# Designing a minibinder against a LysR family regulator

The target is a LysR family transcriptional regulator from Sphingobium fluviale.

Target sequence: MINAGRKRISRVNVRTFDIGKFDLNLLRALHMLLRERNVTRAANELHVTQQAMSGSLKRLRQHFDDPLFIRVGQHLEPTPMVLIFIES

Starting binder sequence: QSDLELYKAIIRIIFNAVYVKLMDNGNEELAKIAEKEFEEKMAEADSEEDLKSLLKVLKAFAKANEDGDDDDDDDDDDDDDDDDFDDFDDD

In silico complex, binder last:
Amino acid sequence: MINAGRKRISRVNVRTFDIGKFDLNLLRALHMLLRERNVTRAANELHVTQQAMSGSLKRLRQHFDDPLFIRVGQHLEPTPMVLIFIES
Amino acid sequence: QSDLELYKAIIRIIFNAVYVKLMDNGNEELAKIAEKEFEEKMAEADSEEDLKSLLKVLKAFAKANEDGDDDDDDDDDDDDDDDDFDDFDDD
């Protein structure tokens, strides 16, 4: 529902969201983190280093002002904000 | 749940942020133009290359809002030497 999504993204600080630094690589990183639930495996799938994947996750967190994933044991669990991405 | 649908959902959320910023600055006509172009390009998008083009369009609308005066100058700049940072560069 677009209204429900807009209500949730109203917490995205419009002044801090720098679309100029957002690109398709960040989308690929987010997708692979969601699929693999593990930074090392996501990095391997995209053929980048674990450090590059961690940097992409840091940039995603800054863009959305949300952790997006939290560590549970050996894997990551998505936060509710990522669930919005899936439900749309 | 294809990869493309996920990317589209995220890009739509980004568009909503751009739209809100356009409306907040009083650029309502530009916001309506951006929405129409966004929805047309989203409906036609069927590859990651199309989504890259859509992000570029969103960046252009955000930049037009930021200048306050429009775009008679072209800041589409090419990013040429600004910073090569480089995720994509592999060299």

All structures and binding effects here are computed predictions, which only experiments could confirm.

## Helix 1 and its neighbours

What happens when the binder receives Y7F/K52E? Computed binding goes up, and this candidate becomes the parent sequence. On binder helix 1, Phe7 gives up tyrosine's hydrogen bond to target His31 but still touches that residue, Leu27 and Arg28, and adds Leu24. Binder position 52, on helix 3, goes from slight contact to none that lasts. A less polar ring may suit the target's leucines, though the paired changes prevent a firm attribution.

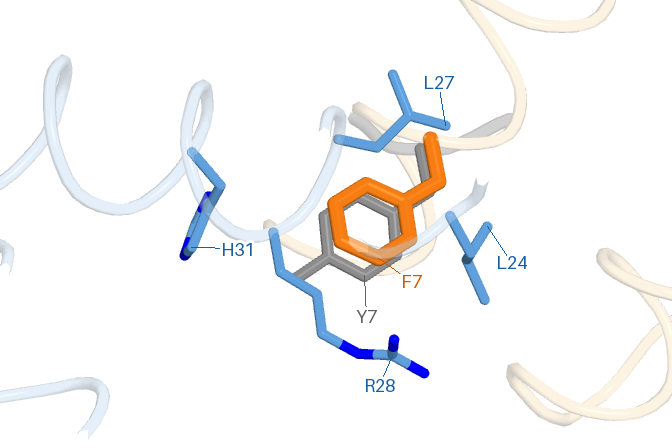
Y7F beside target Leu24, Leu27, Arg28 and His31, with the old side chain gray, the new one orange and target residues blue. In every panel, a dashed line is a polar contact in that particular model; some don't hold up in repeat predictions, and the text doesn't count them.

How does K59Q, on helix 3, fare? The predicted effect is negative, so Lys59 stays. Glutamine keeps the hydrogen bond to the backbone of target Phe22 and adds one to that of Ile19, but loses contact with Gly20 as the binder shifts. Lysine's length or charge may suit this stretch of backbone better.

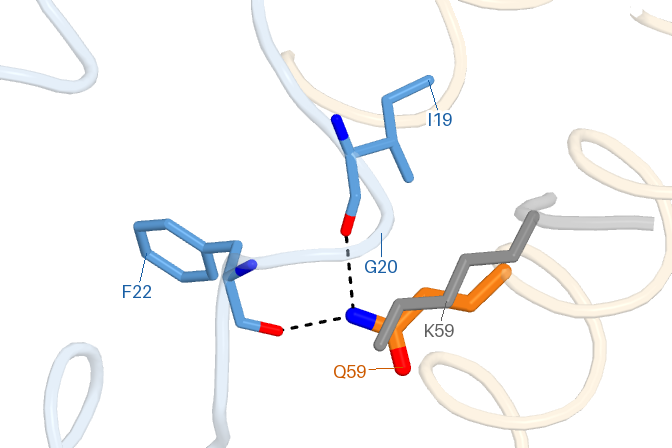
K59Q with target Ile19, Gly20 and Phe22.

And N16V/E66K? The modelled interface improves, and both changes carry forward. Like the asparagine before it, binder Val16 lies against target Ile9, plausibly as a better hydrophobic partner. Binder loop position 66 has no lasting contact in either form. The binder also resettles, bringing its Phe15 to target Ile2 and its Lys21 and Asp24 to target Arg15, with Asp24 forming a salt bridge.

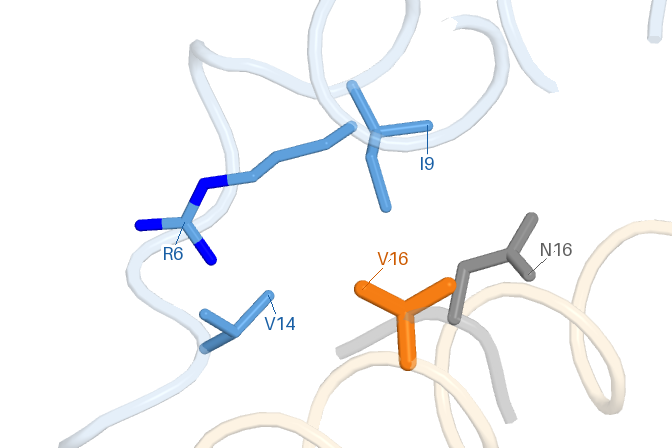
N16V with target Arg6, Ile9 and Val14.

What does L6R/E48Q do? Computed binding goes down, and the parent sequence stands. Binder Arg6 still meets target His31 but trades Phe85 for Leu34 and Arg35, placing two positive side chains together. On helix 3, neutral Gln48 loses glutamate's salt bridge to target Arg28 and its contact with Leu24. Either charge change could be responsible.

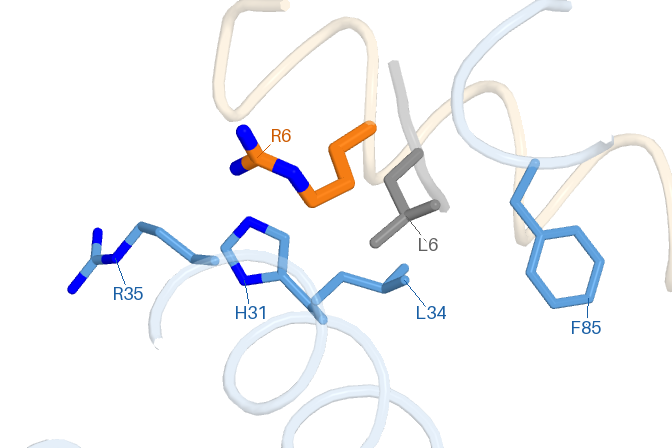
L6R with target His31, Leu34, Arg35 and Phe85.

## The middle of the interface and its flanks

Where does I10Y/V20K lead? The modelled interface deteriorates sharply, and the pair is dropped. Binder Tyr10 keeps isoleucine's partners, target Leu27 and Phe85, adding Leu30 and a hydrogen bond to His31. Further along helix 1, Lys20 leaves valine's place against target Val14 and Arg15 for Ser10. The large ring may displace the helix, and lysine may be unwelcome near target Arg15.

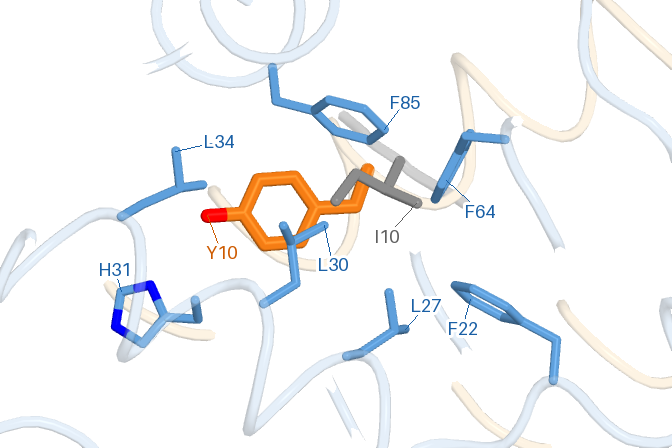
I10Y amid target residues including Leu27, Leu30, His31 and Phe85.

What comes of exchanging hydrophobic residues in I13M/I14L? This candidate is inferior by the score and is set aside. Binder Met13 keeps target Phe85 but swaps Ile9 and Val12 for Phe64 and Met81. Binder Leu14 retains target Phe17, Ile19 and Phe22 and adds Phe64. As the binder moves, its Leu6, Phe7 and Lys21 each lose a partner, which may outweigh the gains. Neither change can be blamed alone.

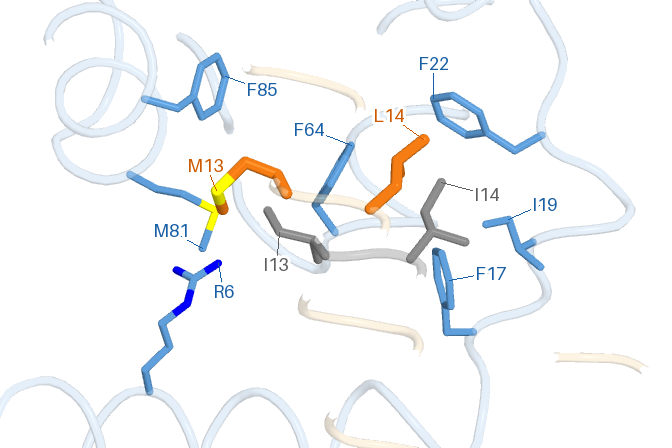
I13M/I14L with target residues including Phe17, Phe22, Phe64, Met81 and Phe85.

How about E39D/L55I? Computed binding is about level, so the parent sequence remains. On helix 2, Asp39 loses only a faint contact with target Met1. On helix 3, Ile55 meets target Leu24, where leucine met Ile19, Phe22 and Asp23. The exchange of partners appears roughly even.

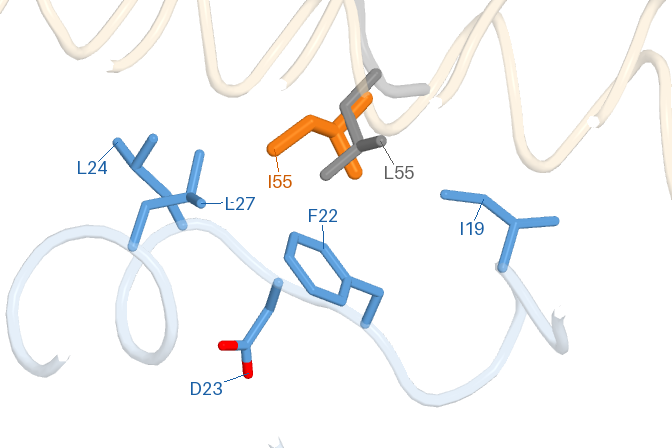
L55I with target Ile19, Phe22, Asp23, Leu24 and Leu27.

What follows from V20Q/D24L, late in helix 1? The predicted effect is negative, and neither change is kept. Binder Gln20 moves from target Val14 and Arg15 to Ile9, while binder Leu24 cannot form aspartate's salt bridge to target Arg15. Binder Lys21 loses that arginine too, so a looser hold on this target loop is a likely explanation.

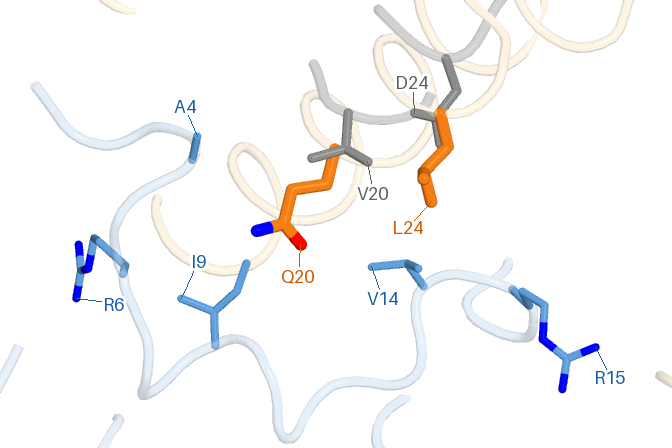
V20Q/D24L with target Ala4, Arg6, Ile9, Val14 and Arg15.

What does Y19H do alone? The predicted effect is neutral, and Tyr19 stays. Both rings rest against target Ile2, which suggests that this helix 1 position makes little distinction between them.

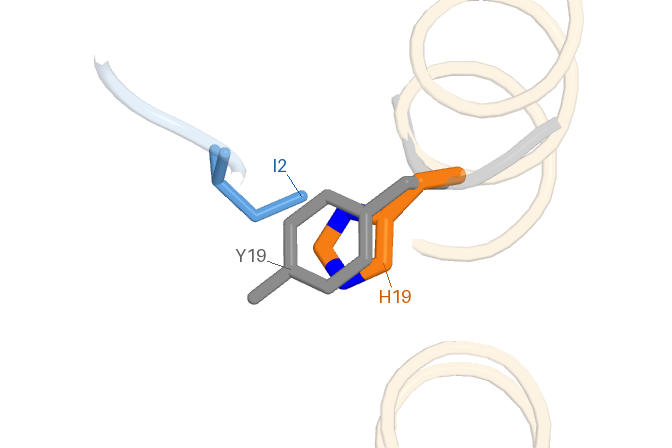
Y19H beside target Ile2.

How does the binder respond to F7H/V18L? Computed binding goes down steeply, leaving the parent sequence in place. Binder His7 keeps target Leu27 but loses Leu24 and Arg28, while binder Leu18 turns a glancing contact with target Ile19 into a fuller one. The binder shifts, and its Asp24 loses the salt bridge to target Arg15. Smaller, more polar histidine probably covers the leucines poorly, although the extra bulk at position 18 may contribute.

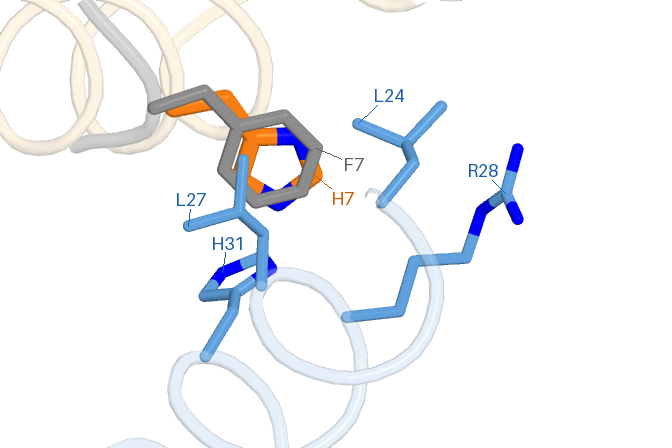
F7H with target Leu24, Leu27, Arg28 and His31.

What about V16F? The modelled interface deteriorates, so Val16 is retained. Phenylalanine keeps the contact with target Ile9 and also reaches Arg6. These contacts do not explain the decline; perhaps a compact side chain fits more easily.

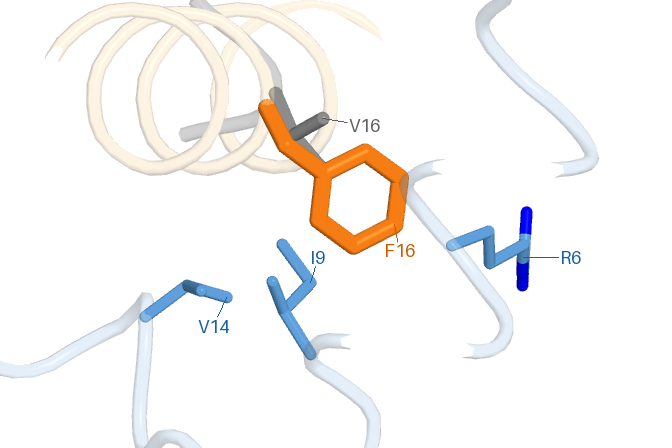
V16F with target Arg6, Ile9 and Val14.

And I10A, in the middle of helix 1? Computed binding goes up, giving a new parent sequence. Alanine touches target Leu30 and His31 in place of isoleucine's Leu27 and Phe85. The binder repositions: its Leu6 leaves target His31 and Phe85, its Gln1 hydrogen-bonds to the backbone of target Ile86, and its Asp3 gains a hydrogen bond to target His31 and a salt bridge to Arg35. This single change earns the credit, probably by giving the helix room to settle, an idea consistent with the earlier tyrosine result.

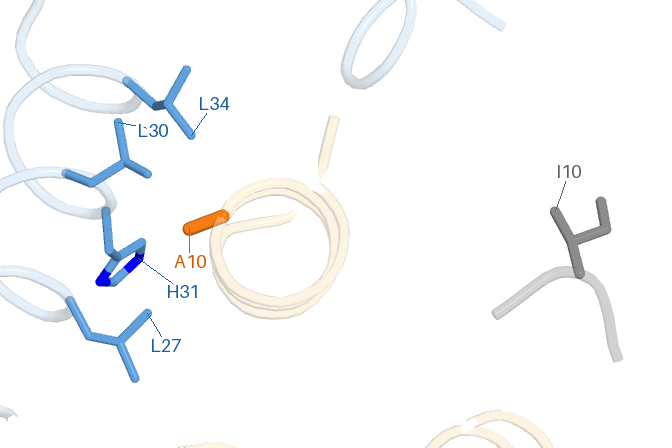
I10A with target Leu27, Leu30, His31 and Leu34, the old binder overlaid on the new pose.

## Helix 3 alongside helix 1

What is the result of E52Y/D87L? The candidate is inferior by the score and goes no further. In the parent sequence, Glu52 now touches target Leu24 and forms a salt bridge with Arg28. Tyrosine touches both but cannot pair charges, a plausible cost. Leu87, in the binder's acidic tail, picks up target Ser54, and its share of the outcome is unknown.

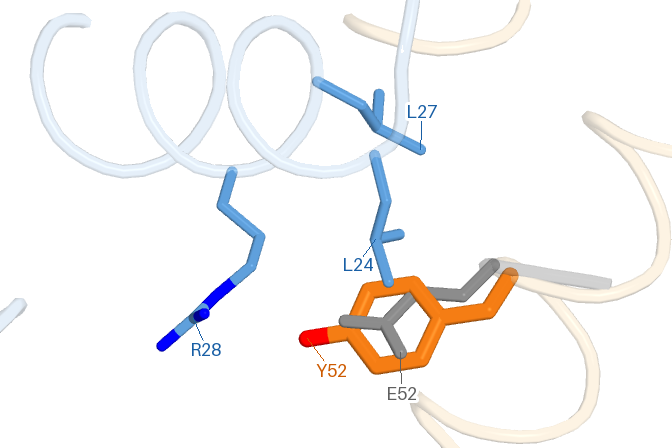
E52Y with target Leu24, Leu27 and Arg28.

What happens with I13M/L55F? The modelled interface improves, and both changes enter the parent sequence. Flexible Met13 keeps target Phe64 and Phe85 and exchanges Val82 for Leu30 and Met81. The broad ring of binder Phe55 keeps target Asp23 and Leu24 while adding Phe22 and Leu27. Both plausibly fill hydrophobic space more completely. Since I13M also appears in an earlier, inferior candidate, its value may depend on context, or Phe55 may supply the gain.

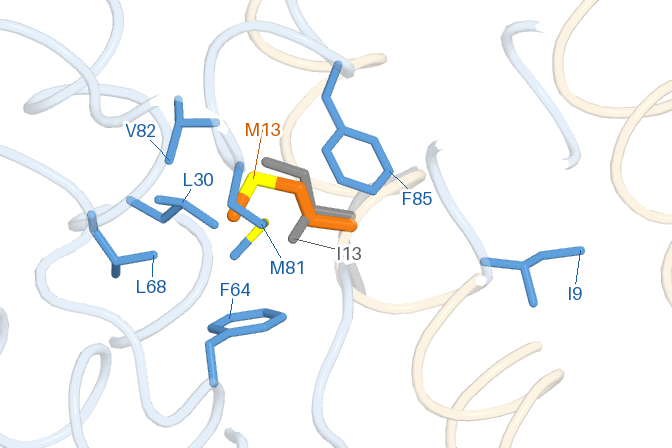
I13M amid target residues including Leu30, Phe64, Met81, Val82 and Phe85.

## The N-terminus and the face of helix 1

How does Q1R/A17D compare? Computed binding goes down, and the pair is discarded. Binder Arg1 preserves the hydrogen bond to the backbone of target Ile86 and adds contact with Glu87. Binder Ala17 sits against target Phe17, whereas aspartate only grazes that ring, Ile9 and His63. A carboxylate in such nonpolar surroundings seems the likelier problem.

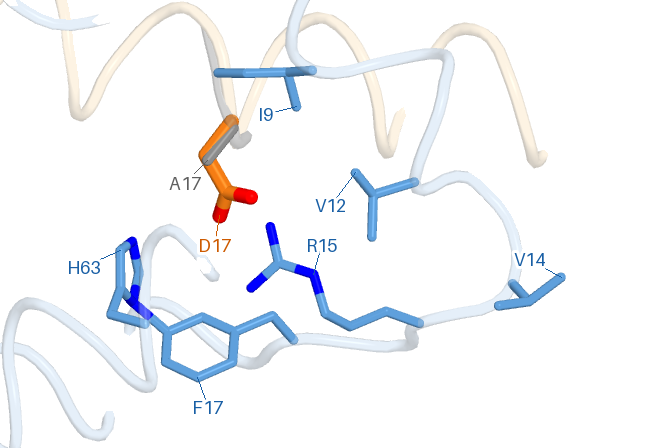
A17D with target residues including Ile9, Phe17 and His63.

What do we get from L6E/F7Y? The predicted effect is negative, so Leu6 and Phe7 remain. Binder Glu6 keeps target Leu34 and Arg35 but loses Ile86. Binder Tyr7 touches target Leu27 and His31 just as phenylalanine does, without regaining its original hydrogen bond. Both changes may move polar groups out of water with little compensation.

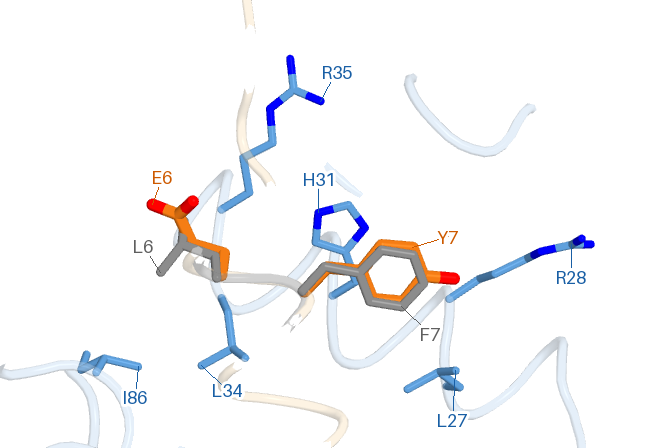
L6E/F7Y with target Leu27, Arg28, His31, Leu34, Arg35 and Ile86.

Where does A10W/A62W take us? Computed binding goes down a long way, and neither change survives. Binder Trp10 extends beyond target Leu30 to Leu34, Phe64 and Val82, while Trp62 on helix 3 keeps alanine's partner, target Ile19. The binder moves, and its Asp3 loses a backbone hydrogen bond to target His31. Bulk at position 10 again seems to unseat the helix, though both aromatic substitutions there come with a second change.

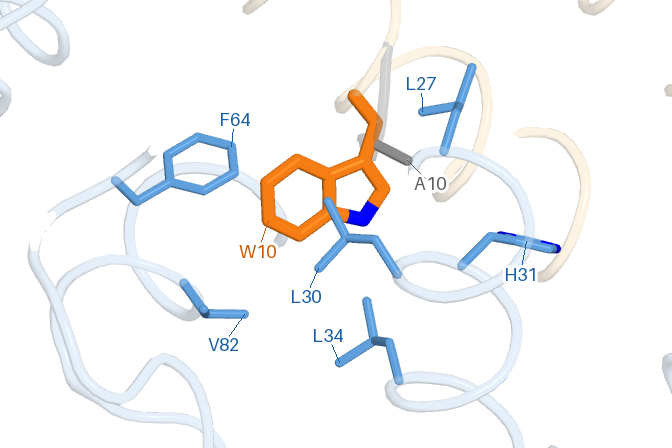
A10W with target Leu27, Leu30, His31, Leu34, Phe64 and Val82.

And Q1P, at the binder's tip? The modelled interface is about as good as before, and Gln1 stays. Proline merely brushes target Ile86, losing the hydrogen bond to its backbone, so that bond appears to contribute little.

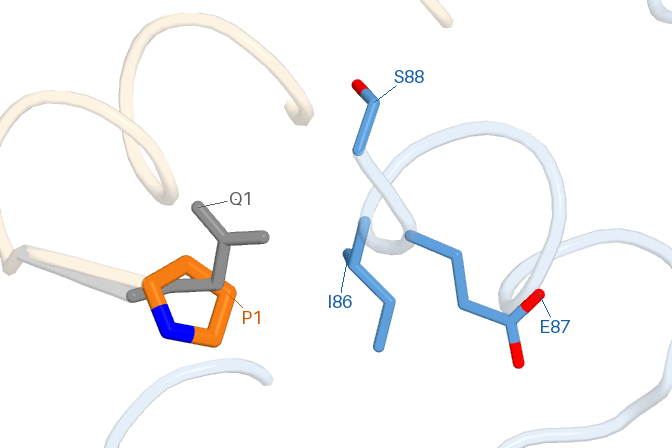
Q1P with target Ile86, Glu87 and Ser88.

## The whole interface

The best design is the I13M/L55F candidate, which carries Y7F/A10 together with the other retained changes: in full, Y7F/I10A/I13M/N16V/K52E/L55F/E66K. It is far superior to the start by the score, and its interface is predicted with confidence.

Final binder sequence: QSDLELFKAAIRMIFVAVYVKLMDNGNEELAKIAEKEFEEKMAEADSEEDLESLFKVLKAFAKANKDGDDDDDDDDDDDDDDDDFDDFDDD

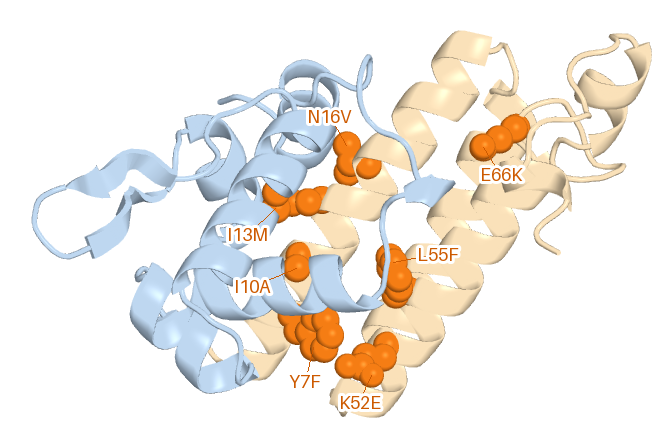
The final complex, with the target pale blue, the binder pale orange and side chains that differ from the start as orange spheres.

So what does this target want? The predictions favor a hydrophobic face on binder helix 1 with carefully matched sizes: Leu6 against target Leu34 and Ile86, Phe7 against target Leu27 and His31, and a small Ala10 against target Leu30. Binder Met13 reaches target Phe64, Met81 and Phe85, and binder Ile14 meets target Phe22. Compact, nonpolar Val16, Ala17 and Val20 continue the binder's face.

On helix 3, they favor aromatic Phe55 over target Phe22, Leu24 and Leu27, and Lys59 at the backbone of target Phe22. Acidic binder residues Asp3 and Glu52 pair with target Arg35 and Arg28, respectively.

The predictions disfavor large rings at binder positions 10 and 16, charges at 6 and 17, more polar residues at 7 and 20, and giving up salt bridges to the target's arginines. Many of these lessons rest on paired changes; the most direct are alanine over isoleucine at 10, valine over phenylalanine at 16, and lysine over glutamine at 59.